# Designing a nanobody against a PepSY-like protein

The target was a putative beta-lactamase-inhibitor-like PepSY-like domain-containing protein from the Bacteroidota/Chlorobiota group.

Target sequence: MVAKTDEKNVPAKVVSALTSKYPKAHHVKWDKEKGNKYEATFRDADRKHSILFEADGTIVETEVSIPVEELPETVRQYVAKNYRSQNITEAAKITDIAGVVTYEAEVGGKDLLFDVSGNPLPGSR

Starting nanobody, numbered sequentially along the chain: QVQLVEYGGGSVQAGGYLRLSCVASGSIDDNFVLGWYRQAPGKERELVASISYSGITYYADSVKGRFTISRDNAKNTVYLQMNSLKPEDTAVYYCAAFDLLLPFVEYWGQGTQVTVSS

The two are predicted to dock like this:
């Protein structure tokens, strides 16, 4: 369950973790996630970012928008083969707390997930 | 700037063990993931194991149960204990550091050779 929240309701450690690394972030929005987590979505340097934090400022997961051409070729080939006549409209790189990368491609209004080898992943995103 | 230096590579017989270490110098904060990658001749570099500042680990399936990653945050050092080594573990092993908050900030060591003879 995701609920929008004002920055004033976000733990100071979480806000500090964001602002120290992204002092020029703009259009910052905060959402409170279940499990006492906080998600920031914002723009910086023409990219969309999403960062999920624990309340103590620990990073759980990061997401950054990427140009479609930066997706692995295997991902682009998978979409071309399995979603004919549809284009990838957005792409993102998702990194978990251990540095494991997942790619996201938006096709037909749905978010498809892939590992670094281009294998499709079952996703709830 | 961050510099990464690997130690502990070498040659060993199958079934043997090696312990790699990597010392990071420069500014590493608690947002950095440290890890080990490897690249065998003619293959793409692959993630072997990684560890967050708080100790959350990842292992590639090919090394689970045989390799153990650990880090000493006070010394900015990451270790890879490699047990039950197989010839297919032969590769150049690279230490890496990635900033989770700044996803385009990454640092790599020069690599250390590990050779496992049958």
């Amino acid at each position: 369950m995701v609920a929008k929240t004002d920055e004033k309701n976000v733990p100071a450690k979480v806000v500090s973790a964001l602002t120290s690394k992204y002092p020029k972030a703009h259009h910052v929005k905060w959402d409170k996630e279940k499990g006492n987590k906080y998600e920031a979505t914002f723009r910086d340097a023409d990219r969309k970012h999403s960062i999920l934090f624990e309340a103590d400022g620990t990073i759980v997961e990061t997401e950054v928008s990427i140009p479609v051409e930066e997706l692995p070729e295997t991902v682009r080939q998978y979409v071309a083969k399995n979603y004919r006549s549809q284009n990838i409209t957005e792409a993102a790189k998702i990194t978990d707390i251990a540095g494991v990368v997942t790619y996201e491609a938006e096709v037909g209004g749905k978010d498809l997930l892939f590992d670094v080898s281009g294998n499709p992943l079952p996703g709830s995103r | 700037q961050v510099q990464l230096v690997e130690y502990g590579g070498g040659s060993v017989q199958a079934g043997g063990y090696l312990r790699l270490s990597c010392v990071a110098s420069g500014s590493i904060d608690d947002n950095f993931v440290l890890g080990w990658y490897r690249q065998a001749p003619g293959k793409e570099r692959e993630l072997v194991a990684s560890i967050s500042y708080s100790g959350i680990t990842y292992y590639a399936d090919s090394v689970k149960g045989r390799f153990t990653i650990s880090r000493d945050n006070a010394k900015n050092t990451v270790y890879l204990q490699m047990n039950s080594l197989k010839p297919e573990d032969t590769a150049v092993y690279y230490c890496a550091a990635f900033d989770l908050l700044l996803p385009f900030v990454e640092y790599w060591g020069q690599g250390t050779q590990v050779t496992v003879s049958s």

All structures and binding outcomes here were predicted by computer, and none was measured.

## 1. S50->H

The binder's S50, in CDR2, hydrogen bonded to the backbone of target A98. Changing it to histidine was expected to make little difference.

H50 kept that bond and reached target G99, adding packing and a backbone hydrogen bond. There seemed to be room for a larger polar residue, but the extra contacts brought no advantage. The starting design remained the baseline.

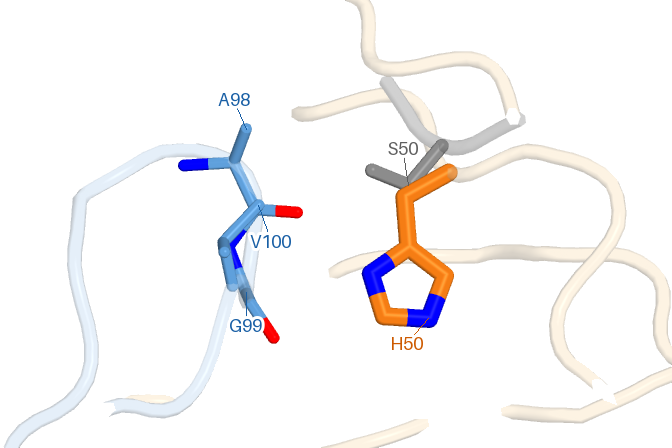
S50->H near target A98, G99 and V100, with the old side chain in gray, the new one in orange and target residues in blue. Only one of the repeated predictions is pictured each time, with dashes for its possible hydrogen bonds; the text goes by what most predictions agree on, which may be fewer bonds.

## 2. D29->N

In CDR1, the binder's D29 formed a salt bridge with K21 on a target helix. Asparagine was expected to hurt badly, and the change was dropped.

The mutant could not be placed reliably on the target. Since asparagine has nearly the shape of aspartate but no charge, the likely cause was lost attraction to the lysine.

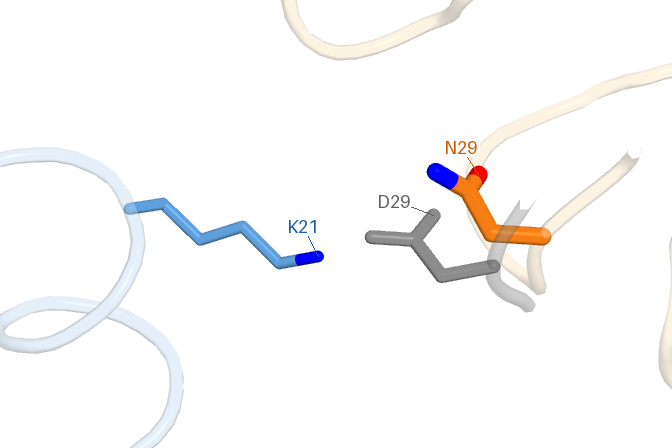
D29->N beside target K21.

## 3. L102->F

The binder's L102, in CDR3, rested against target K21 and Y22. Phenylalanine here was expected to hurt severely, so the baseline kept leucine.

No dependable complex emerged. The rigid ring may have been hard to accommodate in the loop as it then stood, though there were no contacts to confirm this.

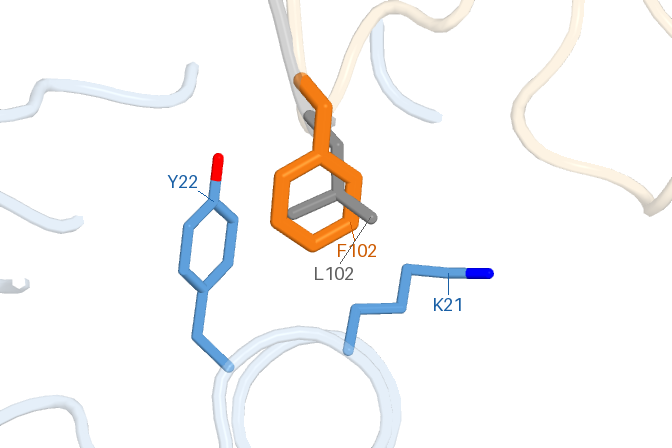
L102->F next to target K21 and Y22.

## 4. L101->M

In CDR3, L101 touched target K21, I51, F53 and I59 and made a backbone hydrogen bond to target Y22. Methionine was expected to help greatly, and this mutant became the baseline.

M101 preserved those contacts and also packed against target Y22. Its longer, unbranched side chain probably followed this largely hydrophobic surface more closely than leucine could.

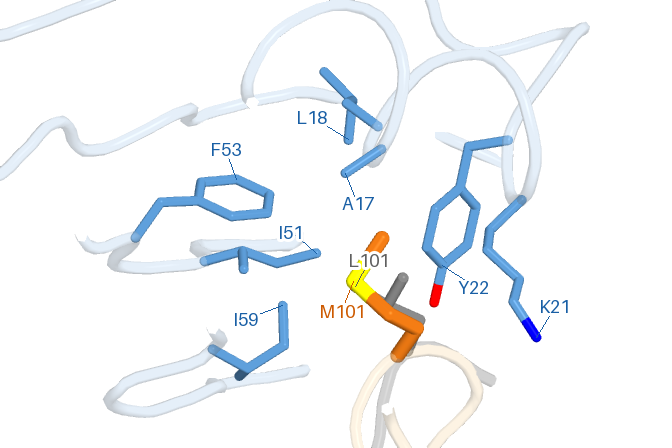
L101->M among target A17, L18, K21, Y22, I51, F53 and I59.

## 5. S52->M

The small S52 of CDR2 lay against I97 in a target loop. Relative to the baseline carrying M101, methionine was expected to hurt a great deal, and it was not kept.

The prediction gave no trustworthy binding arrangement. A hydrophobic partner usually suits isoleucine, so the trouble may have been too little room for a long side chain.

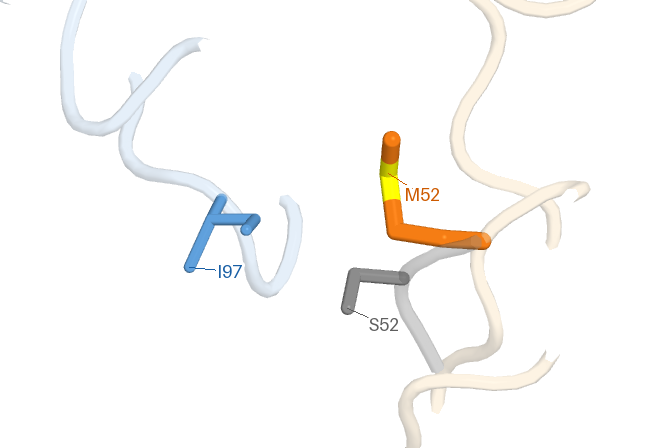
S52->M beside target I97.

## 6. L102->G

This change removed the binder side chain that contacted target K21 and Y22. It was expected to hurt heavily, and L102 stayed.

The nanobody's position became uncertain. Glycine offers almost no packing surface and makes a backbone more flexible, either of which could have unsettled CDR3.

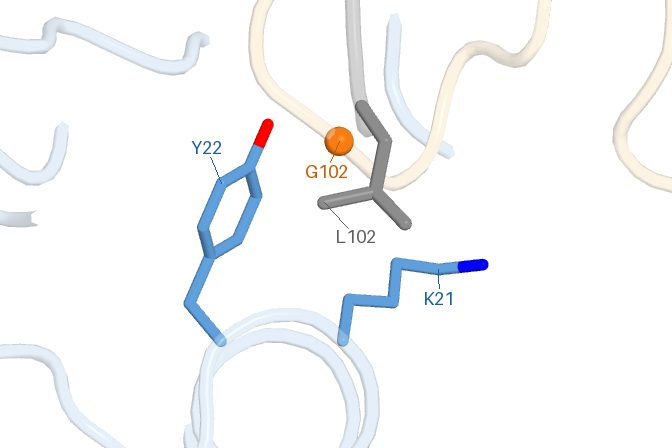
L102->G near target K21 and Y22.

## 7. Y58->I

The binder's Y58, in CDR2, leaned on V100 in a target strand. The switch to isoleucine was expected to hurt sharply and was discarded.

No reliable model of the complex resulted. Although hydrophobic, the shorter, branched isoleucine perhaps could not replace the reach and flat face of tyrosine.

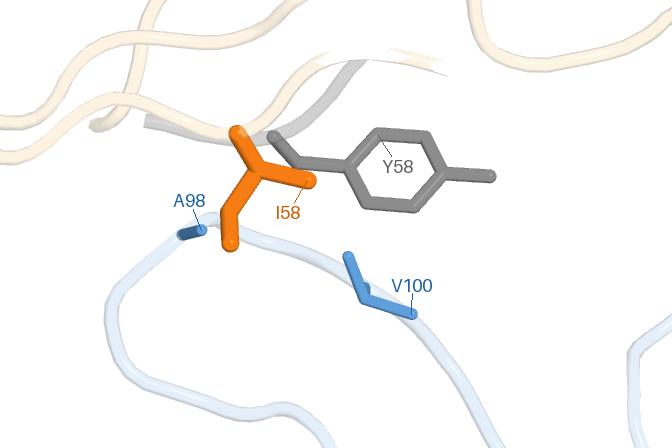
Y58->I near target A98 and V100.

## 8. S50->I/L102->R

In the baseline, S50 hydrogen bonded to the backbone of target A98, while L102 touched target K21 and Y22. Together, these changes were expected to hurt badly, and neither was carried forward.

The mutant had no convincing placement. Isoleucine lacks a side-chain hydrogen bonding group, and arginine would bring positive charge close to target K21. Either or both could have been responsible.

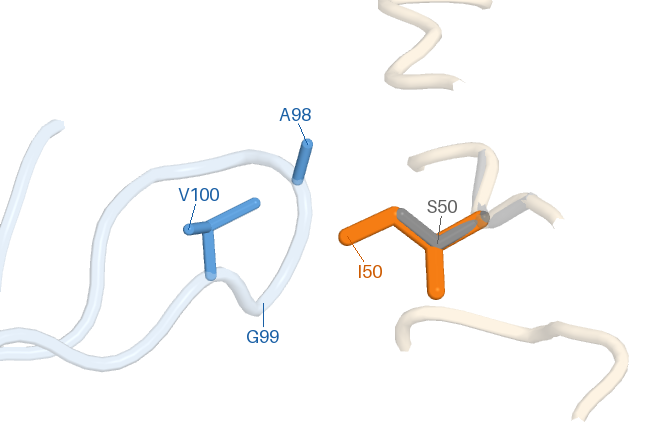
S50->I near target A98, G99 and V100, with the mutant laid onto the earlier design's pose.

## 9. L102->N

Here a polar residue of similar size replaced the binder leucine lying against target K21 and Y22. Asparagine was expected to hurt, so the baseline stood.

N102 only grazed target Y22. Nearby, the binder's L100 gained a backbone hydrogen bond to target T62, and its P103 shifted from target V64 to T62. These gains apparently did not make up for the lost nonpolar packing.

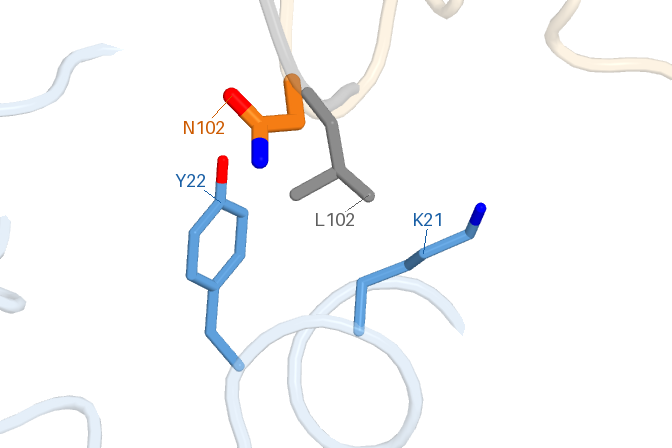
L102->N alongside target K21 and Y22.

## 10. L102->F/P103->I

Two CDR3 neighbors changed together: L102, which contacted target K21 and Y22, and P103, which contacted target V64. The pair was expected to help, and both joined M101 in the baseline.

F102 retained leucine's partners. I103 spread across target strand residues T62, V64, K93 and T95 and formed a backbone hydrogen bond to K93. The binder's L100 gained a backbone hydrogen bond to target T62 and packing against T95, while its F104 reached target I66. In exchange, binder D99 lost its salt bridge to target K21, and M101 lost contact with target I51 and F53.

Replacing proline frees a backbone NH and relaxes the local geometry, which may have let the loop settle against the strands. Phenylalanine had fared poorly in mutant 3, so its effect probably depended on its neighbors. Neither change was tried alone on this baseline, leaving the credit unresolved.

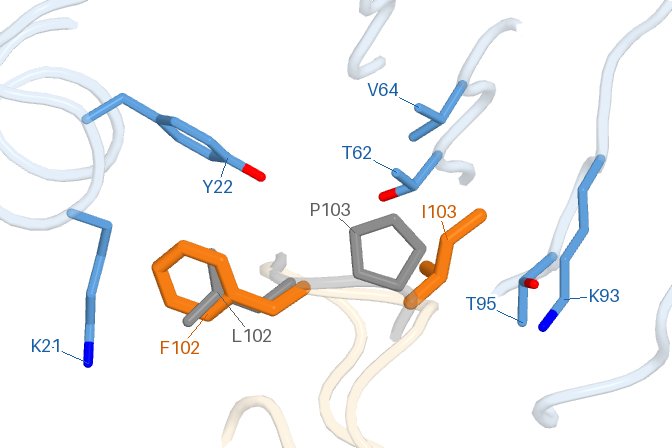
L102->F/P103->I with target K21, Y22, T62, V64, K93 and T95.

## 11. I103->H

The binder's new I103 covered target T62, V64, K93 and T95, with a backbone hydrogen bond to K93. Histidine was expected to hurt severely, and isoleucine was retained.

How this mutant would sit on the target was unclear. A flat, polar ring probably matched the strand surface less well than a branched hydrocarbon did.

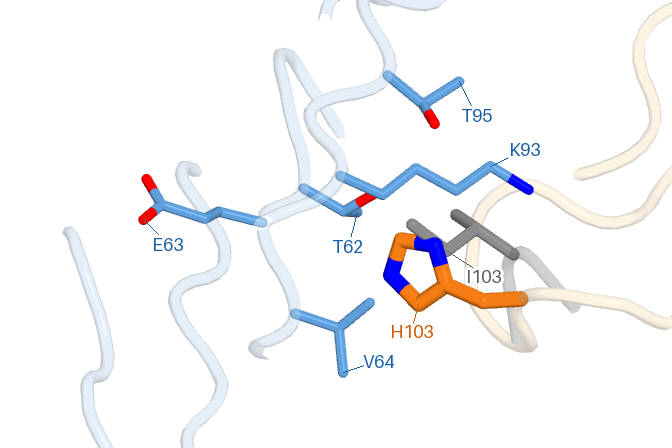
I103->H among target T62, E63, V64, K93 and T95.

## 12. M101->L/F102->P

The binder's M101 and F102 both touched target K21 and Y22, and M101 also met target I59 and made a backbone hydrogen bond to Y22. This double change was expected to hurt greatly and was set aside.

No credible arrangement was predicted. Restoring leucine undid an earlier gain, while proline removed an aromatic ring and may have distorted the loop. Their effects could not be separated.

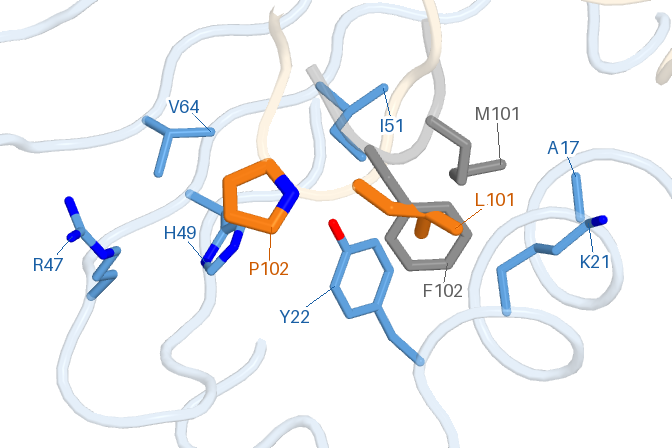
M101->L/F102->P laid onto the earlier design's pose, near target A17, K21, Y22, R47, H49, I51 and V64.

## 13. D29->S

The binder's D29 still formed its salt bridge with target K21. Serine in its place was expected to hurt badly, leaving the baseline unchanged.

S29 made no consistent contact with the target. Binder D99 regained its bridge to target K21, and binder F98 and M101 picked up target G99 and A17, respectively, while F104 lost a contact with target K93. Together with mutant 2, this suggested that negative charge mattered specifically at position 29, since another bridge to the same lysine did not compensate.

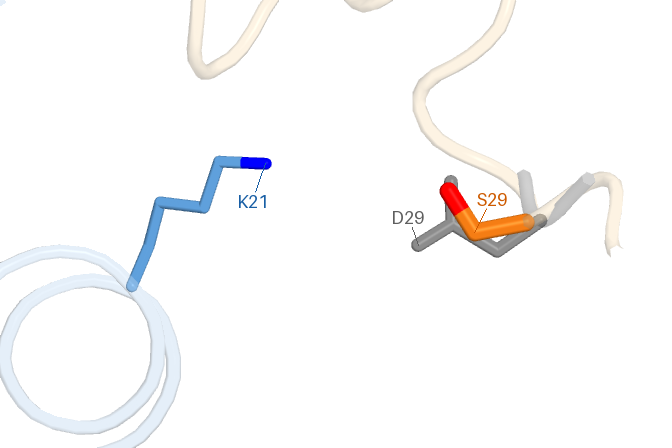
D29->S next to target K21.

## 14. Y58->W

A larger aromatic residue replaced the CDR2 tyrosine that rested on target V100. This was expected to hurt, and Y58 stayed.

W58 still touched target V100, and binder M101 regained target F53, so the contacts did not explain the decline. Tryptophan's setback was milder than isoleucine's, hinting at a preference for a ring, although the baselines differed.

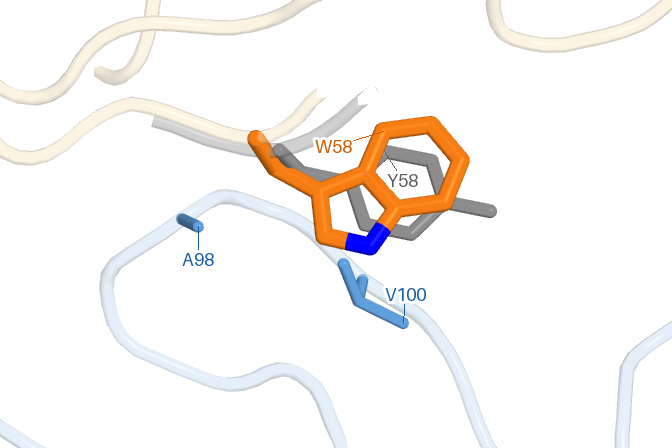
Y58->W beside target A98 and V100.

## 15. F104->L

In CDR3, F104 lay against target R47, V64, I66 and K93. Leucine was expected to help, and it entered the baseline.

L104 kept the same partners. Elsewhere, binder N31 touched target I59, binder D99 bridged to target K21, and M101 traded packing against target Y22 for A17. The smaller side chain may have covered the same patch while letting the loop sit more comfortably.

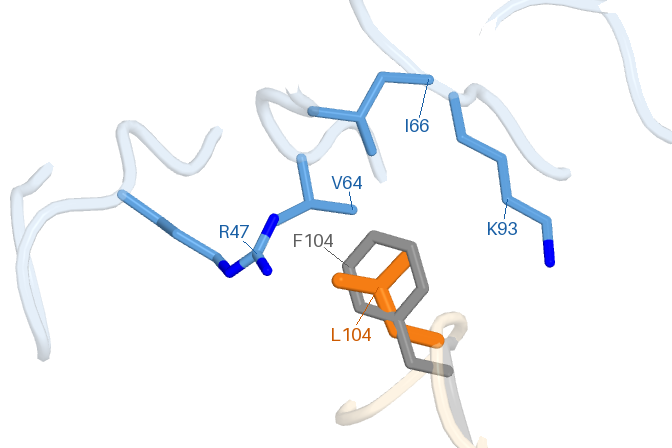
F104->L among target R47, V64, I66 and K93.

## 16. I103->D

In this baseline, I103 contacted target T62, V64, K93, I94 and T95 and kept its backbone hydrogen bond to K93. Aspartate was expected to hurt heavily and was not adopted.

The complex could not be modelled with confidence. Despite the nearby lysine, the site probably favored nonpolar packing, and burying a carboxylate there would be costly.

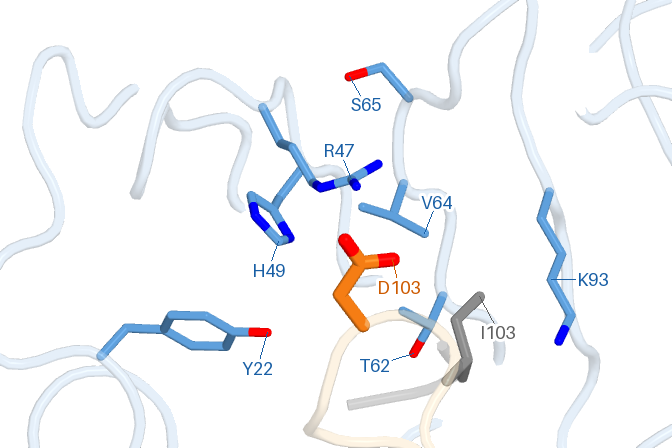
I103->D laid onto the earlier design's pose, near target Y22, R47, H49, T62, V64, S65 and K93.

## 17. V33->T/L100->F

V33 of CDR1 touched target A98 and G99. L100 of CDR3 packed against target I59, T95 and I97 and made a backbone hydrogen bond to target T62. Changing both was expected to hurt severely, so neither change was kept.

The mutant lacked a reliable placement. Threonine added polarity at a packing site, and phenylalanine may have crowded its neighbors, but neither could be singled out.

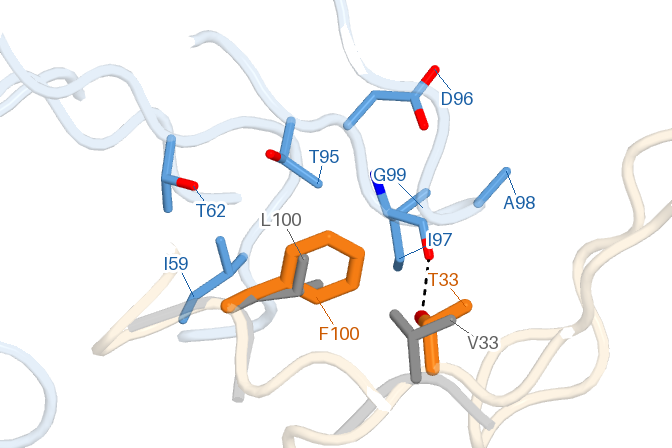
V33->T/L100->F with target I59, T62, T95, D96, I97, A98 and G99.

## The final design and the target's preferences

The best design was mutant 15, carrying L101->M/L102->F/P103->I/F104->L. Together these changes were expected to help greatly relative to the start, and the interface was predicted with confidence.

Final sequence: QVQLVEYGGGSVQAGGYLRLSCVASGSIDDNFVLGWYRQAPGKERELVASISYSGITYYADSVKGRFTISRDNAKNTVYLQMNSLKPEDTAVYYCAAFDLMFILVEYWGQGTQVTVSS

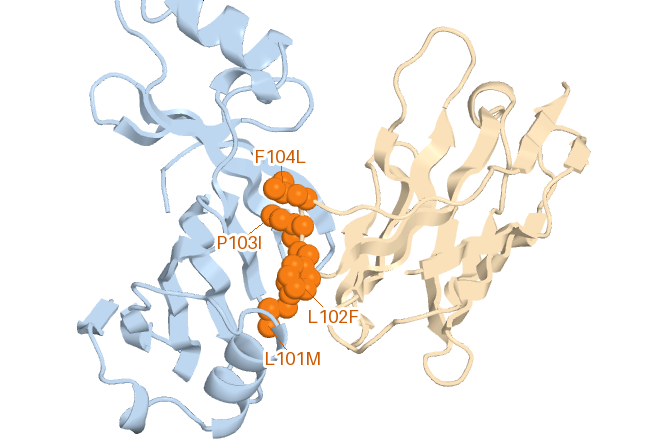
The final complex, with the target in pale blue, the binder in pale orange and side chains that differ from the start as orange spheres.

The predictions favored a hydrophobic CDR3 stretch at binder positions 100 to 104, spanning the target's helix and strands. L100 lay against target I59, T95 and I97, and flexible M101 suited the patch formed by target A17, K21, F53 and I59. Position 102 did best with a sizable nonpolar side chain against target K21 and Y22, though phenylalanine was favored only alongside M101 and I103. Aliphatic I103 and L104 suited the surface around target V64 and K93. Backbone hydrogen bonds to target Y22, T62 and K93 accompanied this packing.

Around that stretch, the predictions favored keeping the binder's acidic D29 opposite target K21, small S52 against target I97, and Y58 on target V100. Position 50 tolerated serine or histidine, both able to hydrogen bond to the target backbone. Binder D99 and E106 formed modelled salt bridges with target K21 and K93, respectively, but were never varied.

The predictions disfavored neutralizing binder position 29, placing methionine at 52, using isoleucine or tryptophan at 58, putting glycine or asparagine at 102, and introducing histidine or aspartate at 103. They also favored judging neighboring CDR3 changes together, since a residue that fared poorly in one loop sequence belonged to the best design in another.